# Designing a minibinder against a bacterial aminomethyltransferase C-terminal domain-containing protein

Target sequence: MLRKIRDEGPSRKLAAFSMIGRGIPRHGYVISDGQNAIGEVSSGGPSPTLDMNIGMGYVPIEYSTLGSTIFIEIRGRPVEAKVTTLPFYTRRRNA

Starting minibinder sequence: GLYRGFVLVPSEYADKDKPKKAKLEYILYNKNGEPIAPAKIATVTIDKYGSFIRDFEIPEKDYTPLPQKVIFKDLETGKTMESFMFVEPIN

The predicted pose of the binder on its target:
Amino acid sequence: MLRKIRDEGPSRKLAAFSMIGRGIPRHGYVISDGQNAIGEVSSGGPSPTLDMNIGMGYVPIEYSTLGSTIFIEIRGRPVEAKVTTLPFYTRRRNA
Amino acid sequence: GLYRGFVLVPSEYADKDKPKKAKLEYILYNKNGEPIAPAKIATVTIDKYGSFIRDFEIPEKDYTPLPQKVIFKDLETGKTMESFMFVEPIN
């Protein structure tokens, strides 16, 4: 309900993340807070050298803080991920 | 040093059905949000999942293990987009 209204006012931010649970994030997968959808994966894939799966997607700014827990819906299950966006990237929201 | 970049591309640019060849102007940003070098041009093949791999020269002072910001401009359409690159050192 309120999320529709916030599309006009509250800033959304592109966040980078890495998967904690098993699964590969793919474009179009839902990003959630564990209960409610908050965004969508823009792209993602495995990183062989980092031995982890990574992705990005737009989320409301309150979910974009470095170290925040988010969930990627993979085959109907929420899979834990951690936001990896560097803090300096977030400083331009209130220009 | 030389790093292998796994570069993500926003979904609104990628073609979900097939790999897409694109000529991009790009700027890489360091951990402090500063451009590493002047804009560069590359022709890349973006896979159907919205990524590509490319090697980058990144000065030691600009390296970070966390994702680095990338700004793209598609030279055919003029569209500008933001994204992230995940880098790994080449040993």

All structures here were generated by computer, and their effects on binding were predicted rather than measured.

## Variant 1: Y49→I

Binder Y49 sat in a loop and rested against target R26. With Y49→I, engagement with the target was predicted to be roughly preserved, and the starting design remained the parent. The isoleucine only grazed target R26, S43, G44 and G45, suggesting that the aromatic ring contributed little at this stage.

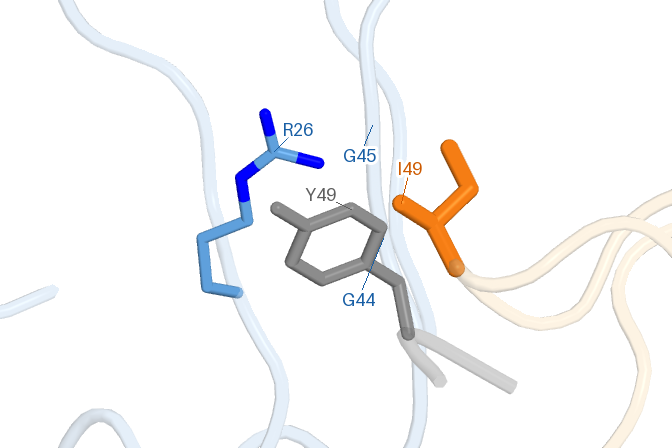
Y49→I beside target R26, G44 and G45, with the old side chain gray, the new one orange and target residues blue. These views use one predicted model apiece and draw its polar contacts as dashes; the text goes by what most predictions agree on, which may be fewer bonds.

## Variant 2: F6→M and K69→L

Binder F6, in the first strand, touched target I54, while binder K69, in the fifth, had no lasting contact. Applied together, F6→M and K69→L yielded a much tighter predicted binder, which became the parent.

The methionine kept target I54 and also reached G45, P46 and S47, while the leucine met target F88 and Y89. A flexible side chain may have followed the surface better than a rigid ring, and leucine plausibly suited the aromatic pair better than charged lysine did. Neither change was tested alone.

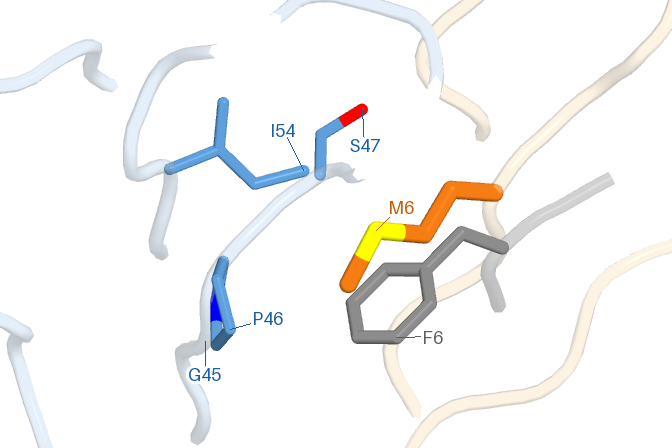
F6→M with target G45, P46, S47 and I54.

## Variant 3: L8→M and P67→Y

Binder L8, in the first strand, lay against target G55 and M56, and binder loop residue P67 against target A16 and T84. In silico, L8→M with P67→Y lowered affinity sharply, and the parent stood. No reliable binding arrangement emerged. Methionine may have fitted the leucine's site poorly, or tyrosine may have crowded a loop that proline had held in shape.

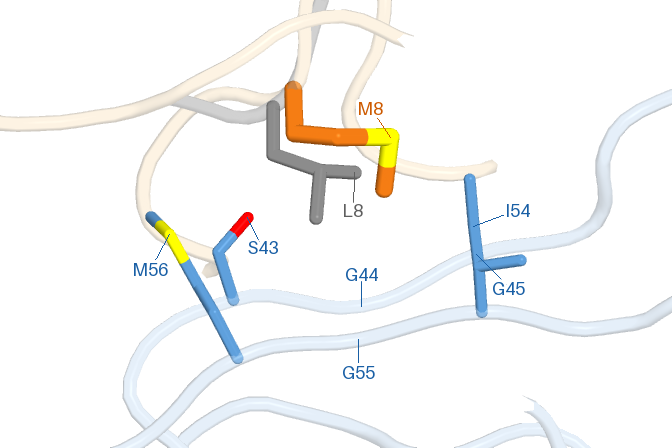
L8→M with target S43, G44, G45, I54, G55 and M56.

## Variant 4: S83→G

Binder S83, in the sixth strand, touched target M56. Predicted binding under S83→G was improved, and this variant became the parent.

The glycine itself only brushed target L14 and M56, but other contacts appeared. Binder E82 hydrogen-bonded to target Y58, binder E88 did so to target S47, and binder Y49 met target G44. Removing the side chain may have let the strand settle more comfortably against the target.

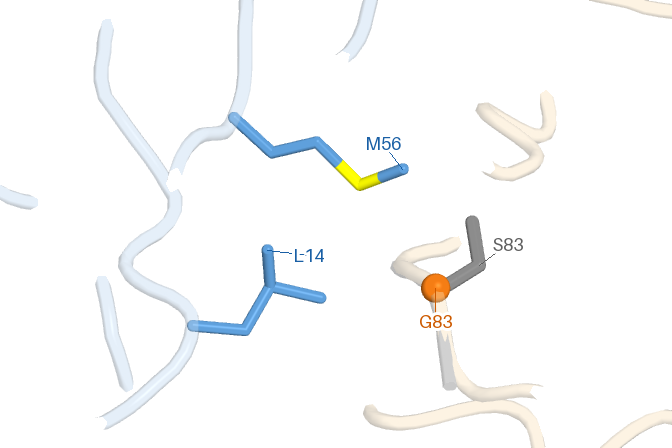
S83→G with target L14 and M56.

## Variant 5: L69→F and F84→A

Binder L69 contacted target F88 and Y89. Binder F84, in the sixth strand, nestled among target L14, A15, A16, M56, T85 and Y89. The predicted call on L69→F with F84→A was reduced binding, so neither was kept.

The new phenylalanine held only target F88, and the alanine scarcely reached target A16 and M56. Emptying a largely hydrophobic pocket was a likely cost, although the change at 69 could also have contributed.

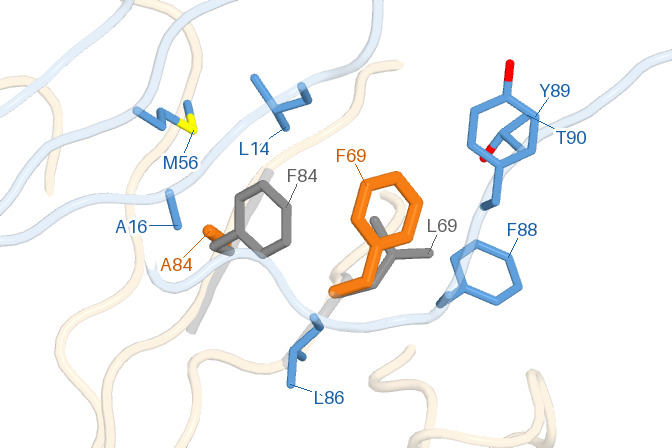
F84→A and L69→F with target L14, A16, M56, L86, F88, Y89 and T90.

## Variant 6: Y49→D and P67→I

Binder Y49 now lay along target R26, G44, G45 and P46, with a backbone-to-backbone hydrogen bond to G44. Binder P67 still touched target A16 and T84. With Y49→D and P67→I, engagement was predicted to be severely impaired, and the parent was retained.

The complex could not be modelled convincingly. Aspartate might have paired with target R26, but it offered little nonpolar surface for the neighboring glycines and proline. Losing the binder's own proline, as in variant 3, was another possible cause.

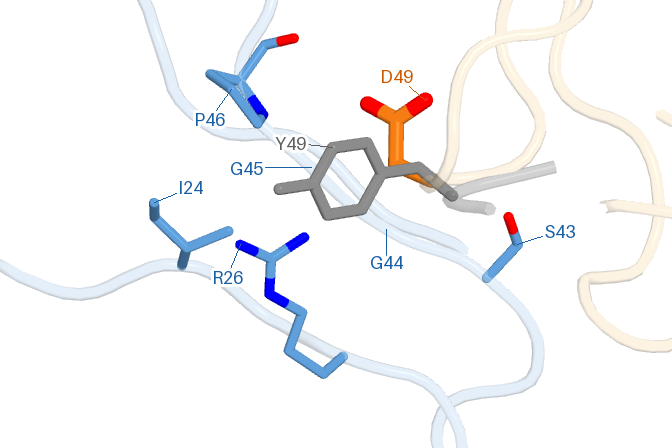
Y49→D with target I24, R26, S43, G44, G45 and P46.

## Variant 7: V9→E and E82→P

Binder V9, in the first strand, made a backbone hydrogen bond to target S43. Binder E82, in the sixth, touched target L14 and hydrogen-bonded to Y58 and Y89. V9→E and E82→P yielded a far looser predicted binder and were dropped.

No dependable pose was found. Proline cannot reproduce glutamate's hydrogen bonds and tends to disrupt strands, while glutamate favors strands less than valine does. Either change might have disturbed the binding surface.

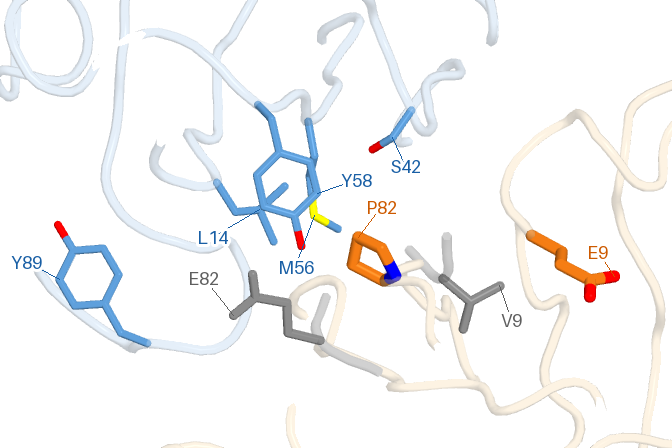
E82→P and V9→E with target L14, S42, M56, Y58 and Y89.

## Variant 8: G83→I

Binder G83 made only glancing contact with target L14 and M56. In silico, G83→I lowered affinity drastically, so glycine stayed. The variant had no well-defined placement on the target. Glycine, serine and isoleucine had now fared progressively worse with size, suggesting too little room here for a side chain, even a hydrophobic one.

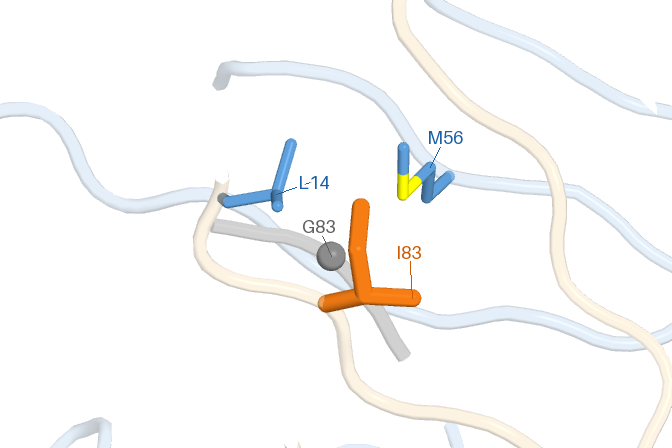
G83→I laid onto the earlier design's pose, with target L14 and M56.

## Variant 9: G83→S and F84→A

Binder G83 skimmed target L14 and M56, while neighboring F84 filled the pocket lined by target L14, A15, A16, M56, T85 and Y89. Predicted binding under G83→S and F84→A was greatly impaired, leaving the parent in place.

Modelling gave no trustworthy complex. Variant 4 had already favored glycine over serine, and removing the adjacent ring probably compounded the cost of reversing that change.

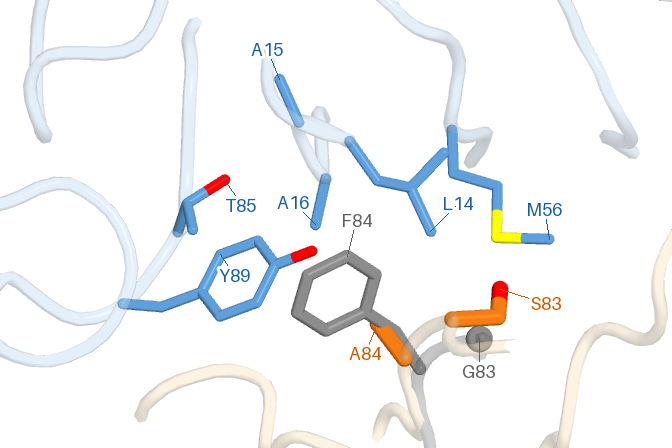
F84→A and G83→S laid onto the earlier design's pose, with target L14, A15, A16, M56, T85 and Y89.

## Variant 10: V9→W and L69→I

Binder V9 bonded through its backbone to target S43, and binder L69 leaned on target F88 and Y89. For V9→W with L69→I, the predicted call was weaker binding, and the parent stayed.

Tryptophan kept the backbone bond, but isoleucine only grazed target F88. Binder Y49 also lost its bond to target G44, and binder F84 lost target Y89. Branching nearer the backbone may have shortened the reach of position 69, though the bulky tryptophan could equally have mattered.

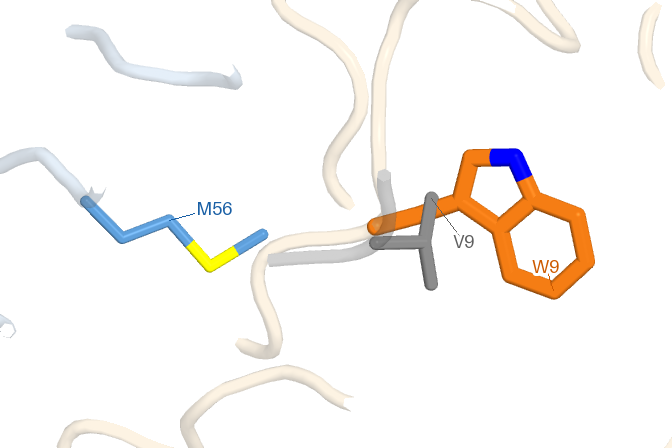
V9→W with target M56.

## Variant 11: V9→F and L69→V

Binder V9, bonded to target S43, and binder L69, against target F88 and Y89, were replaced again. With V9→F and L69→V, engagement was expected to be impaired, and neither was carried forward.

Both positions kept those contacts, so the local picture explained little. However, the bond between binder Y49 and target G44 vanished again. An aromatic residue at 9 may have disturbed the nearby backbone pairing, but both such variants also lacked leucine at 69.

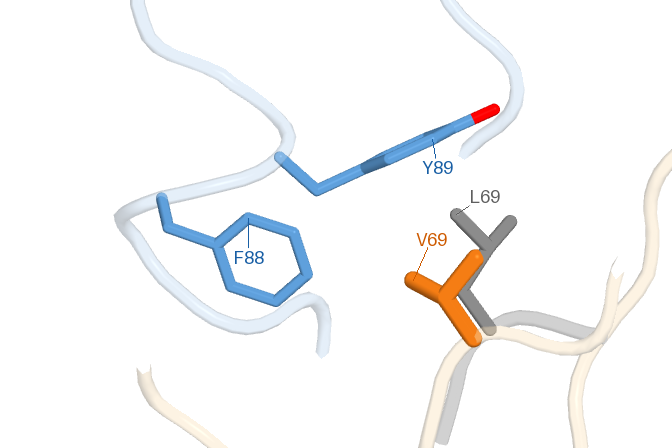
L69→V with target F88 and Y89.

## Variant 12: M6→Y and S11→D

Binder M6 spanned target G45, P46, S47 and I54. Binder S11, in the first helix, touched target H27 and S42, with a backbone hydrogen bond to S42. M6→Y and S11→D yielded a much looser predicted binder and were set aside.

The binder shifted on the target. Tyrosine kept target S47 and I54 and hydrogen-bonded to the backbone of P46, but aspartate retained only target H27. The bond from binder Y49 to target G44 was also lost. Extra bulk at 6 or charge at 11 may have displaced the binder, at a cost the new bond could not offset.

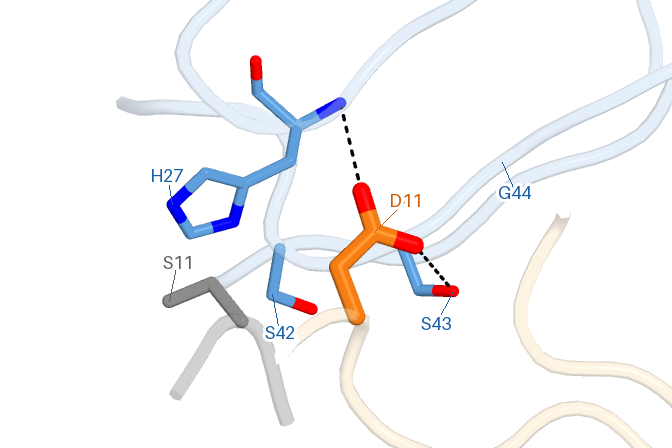
S11→D with target H27, S42, S43 and G44.

## Variant 13: L8→E and N30→D

Binder L8 sat against target S43, G44, G55 and M56, while binder loop residue N30 lightly touched target L86 and F88. In silico, L8→E with N30→D lowered affinity steeply, and the parent was unchanged.

No credible pose resulted. Both changes put negative charge beside uncharged, largely nonpolar surface. Stripping water from a carboxylate without supplying a partner is costly, which may have mattered particularly at the closely packed position 8.

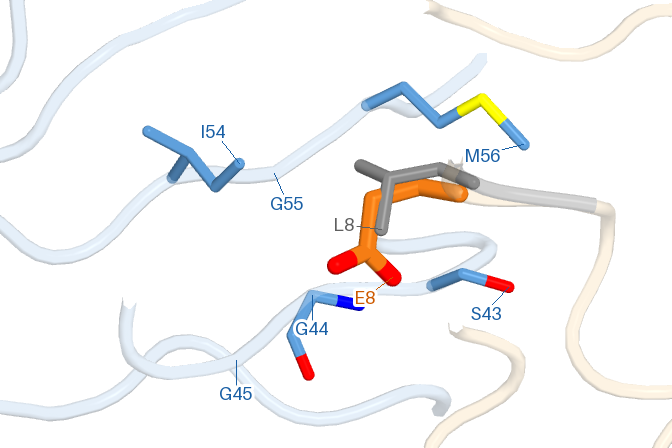
L8→E laid onto the earlier design's pose, with target S43, G44, G45, I54, G55 and M56.

## Variant 14: E82→L and E88→L

Binder E82 touched target L14 and hydrogen-bonded to Y58 and Y89. Binder E88, farther along the sixth strand, hydrogen-bonded to target S47 and T49. Predicted binding under E82→L and E88→L was badly impaired, so both glutamates remained.

The binder's position became uncertain. Leucine side chains cannot form hydrogen bonds, so the pair probably removed a useful polar attachment from at least one end of the strand.

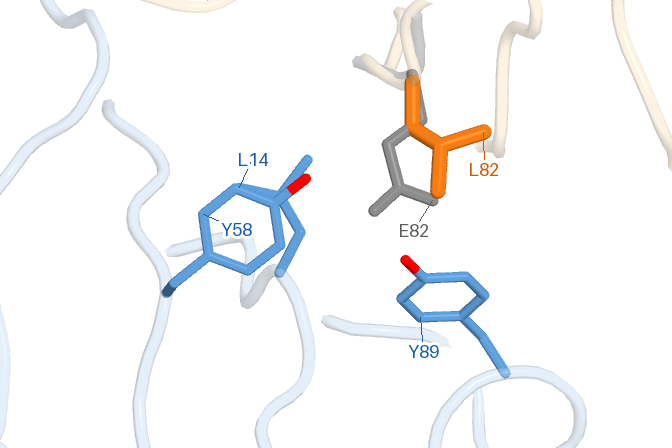
E82→L laid onto the earlier design's pose, with target L14, Y58 and Y89.

## Variant 15: E88→K

Binder E88 rested on target T49 and hydrogen-bonded to both T49 and S47. The predicted call on E88→K was essentially unchanged binding, and the parent was kept.

Lysine stayed against target T49 and hydrogen-bonded to its backbone. Binder R4 also reached target T49, and binder F86 gained target L50. The site apparently accepted a long polar side chain of either charge.

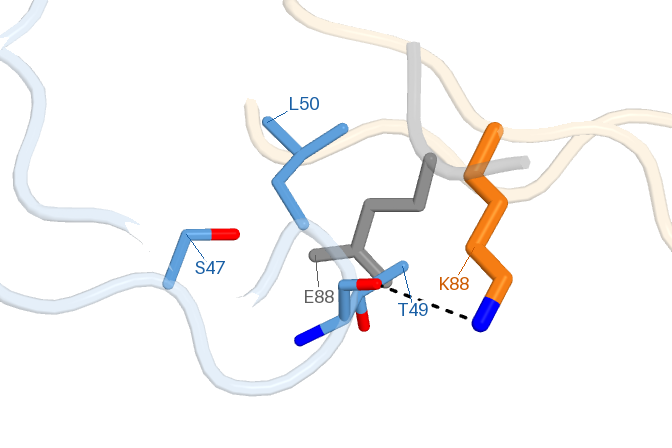
E88→K with target S47, T49 and L50.

## Variant 16: L8→I

Binder L8 lay on target S43, G44, G55 and M56. With L8→I, engagement was predicted to be severely impaired, so leucine stayed.

No reliable complex formed in the model, although the two residues are isomers. Target glycines leave the backbone exposed to close approach, and isoleucine's earlier branch may have fitted that surface poorly. A strict shape requirement would also agree with the methionine and glutamate variants.

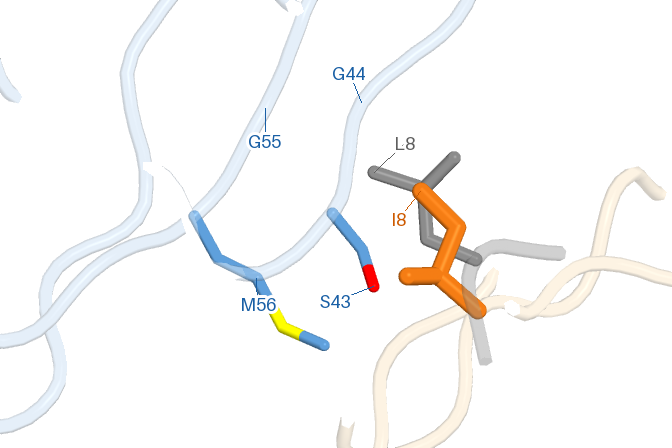
L8→I with target S43, G44, G55 and M56.

## Variant 17: K48→R and F86→M

Binder loop residue K48 just reached target R26, and binder F86, in the sixth strand, rested on target I54. K48→R and F86→M yielded a far looser predicted binder, and neither was adopted.

The new arginine brought its positive charge close to target R26, suggesting repulsion. Methionine touched target L50, M52 and I54, while binder E88 lost its hydrogen bonds. Wider contact at 86 did not rescue the pair, and the two effects could not be separated.

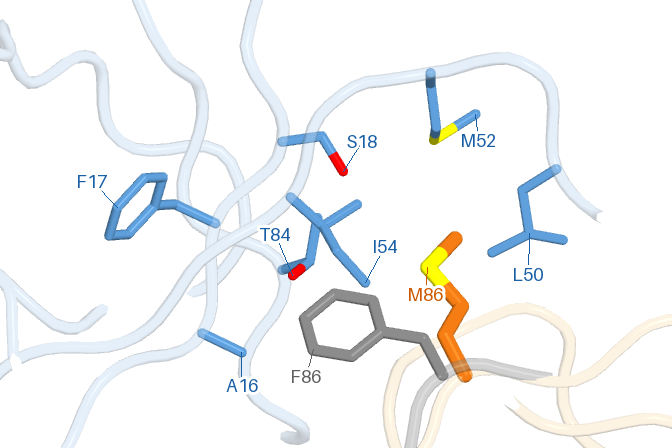
F86→M with target A16, F17, S18, L50, M52, I54 and T84.

## Variant 18: L28→I and E88→K

Binder L28, in the second strand, had no persistent target contact, while binder E88 hydrogen-bonded to target S47 and T49. In silico, L28→I with E88→K raised affinity, and both were kept.

Isoleucine likewise stayed clear of the target, and lysine rested on target T49 without a hydrogen bond. Binder R4 and F86 gained the same contacts as in variant 15. Since E88→K alone had been neutral, the gain pointed to L28→I or to the combination. Isoleucine may have steadied its strand, but the contacts did not explain the result.

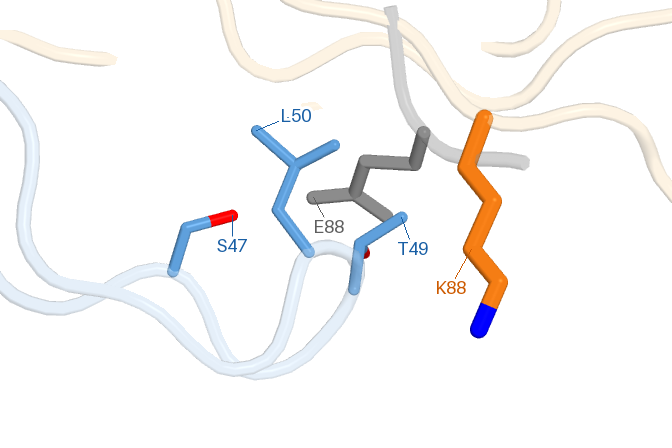
E88→K with target S47, T49 and L50.

## The final design

Variant 18 was the best overall. It carried F6→M, L28→I, K69→L, S83→G and E88→K, had a confidently modelled interface, and was predicted to bind far better than the starting design.

Final sequence: GLYRGMVLVPSEYADKDKPKKAKLEYIIYNKNGEPIAPAKIATVTIDKYGSFIRDFEIPEKDYTPLPQLVIFKDLETGKTMEGFMFVKPIN

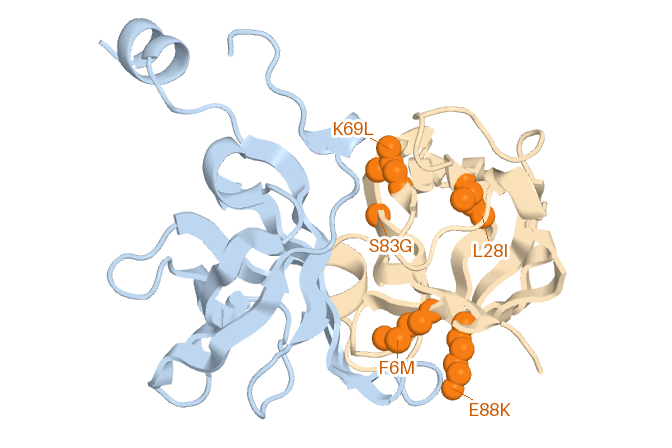
The final complex, with the target pale blue, the binder pale orange and side chains that differ from the start as orange spheres.

## What this target wants from a binder

The predictions favored a closely fitted hydrophobic center. The clearest preferences, each tested alone, were leucine at binder position 8, against target S43, G55 and M56, and glycine at 83, beside target M56.

Paired changes gave less certain support to binder F84 in the pocket around target L14, A16 and M56, binder M6 along target P46, S47 and I54, and binder L69 against target F88 and Y89. The best design also retained binder P67 over target A16 and T84, and binder F86 on target L50 and I54.

Around this center, the predictions favored keeping backbone hydrogen bonds from binder V9 to target S43 and from binder Y49 to target G44. They also favored a small polar residue at binder 11 and a hydrogen-bond acceptor at binder 82 for target Y58 and Y89. Binder position 88 tolerated glutamate or lysine, with lysine preferred in combination with I28.

The predictions argued against bulk at binder 83 and even a conservative swap at 8. More tentatively, they disfavored shrinking 84, aromatic residues at 9, negative charge against nonpolar surface, and arginine close to target R26.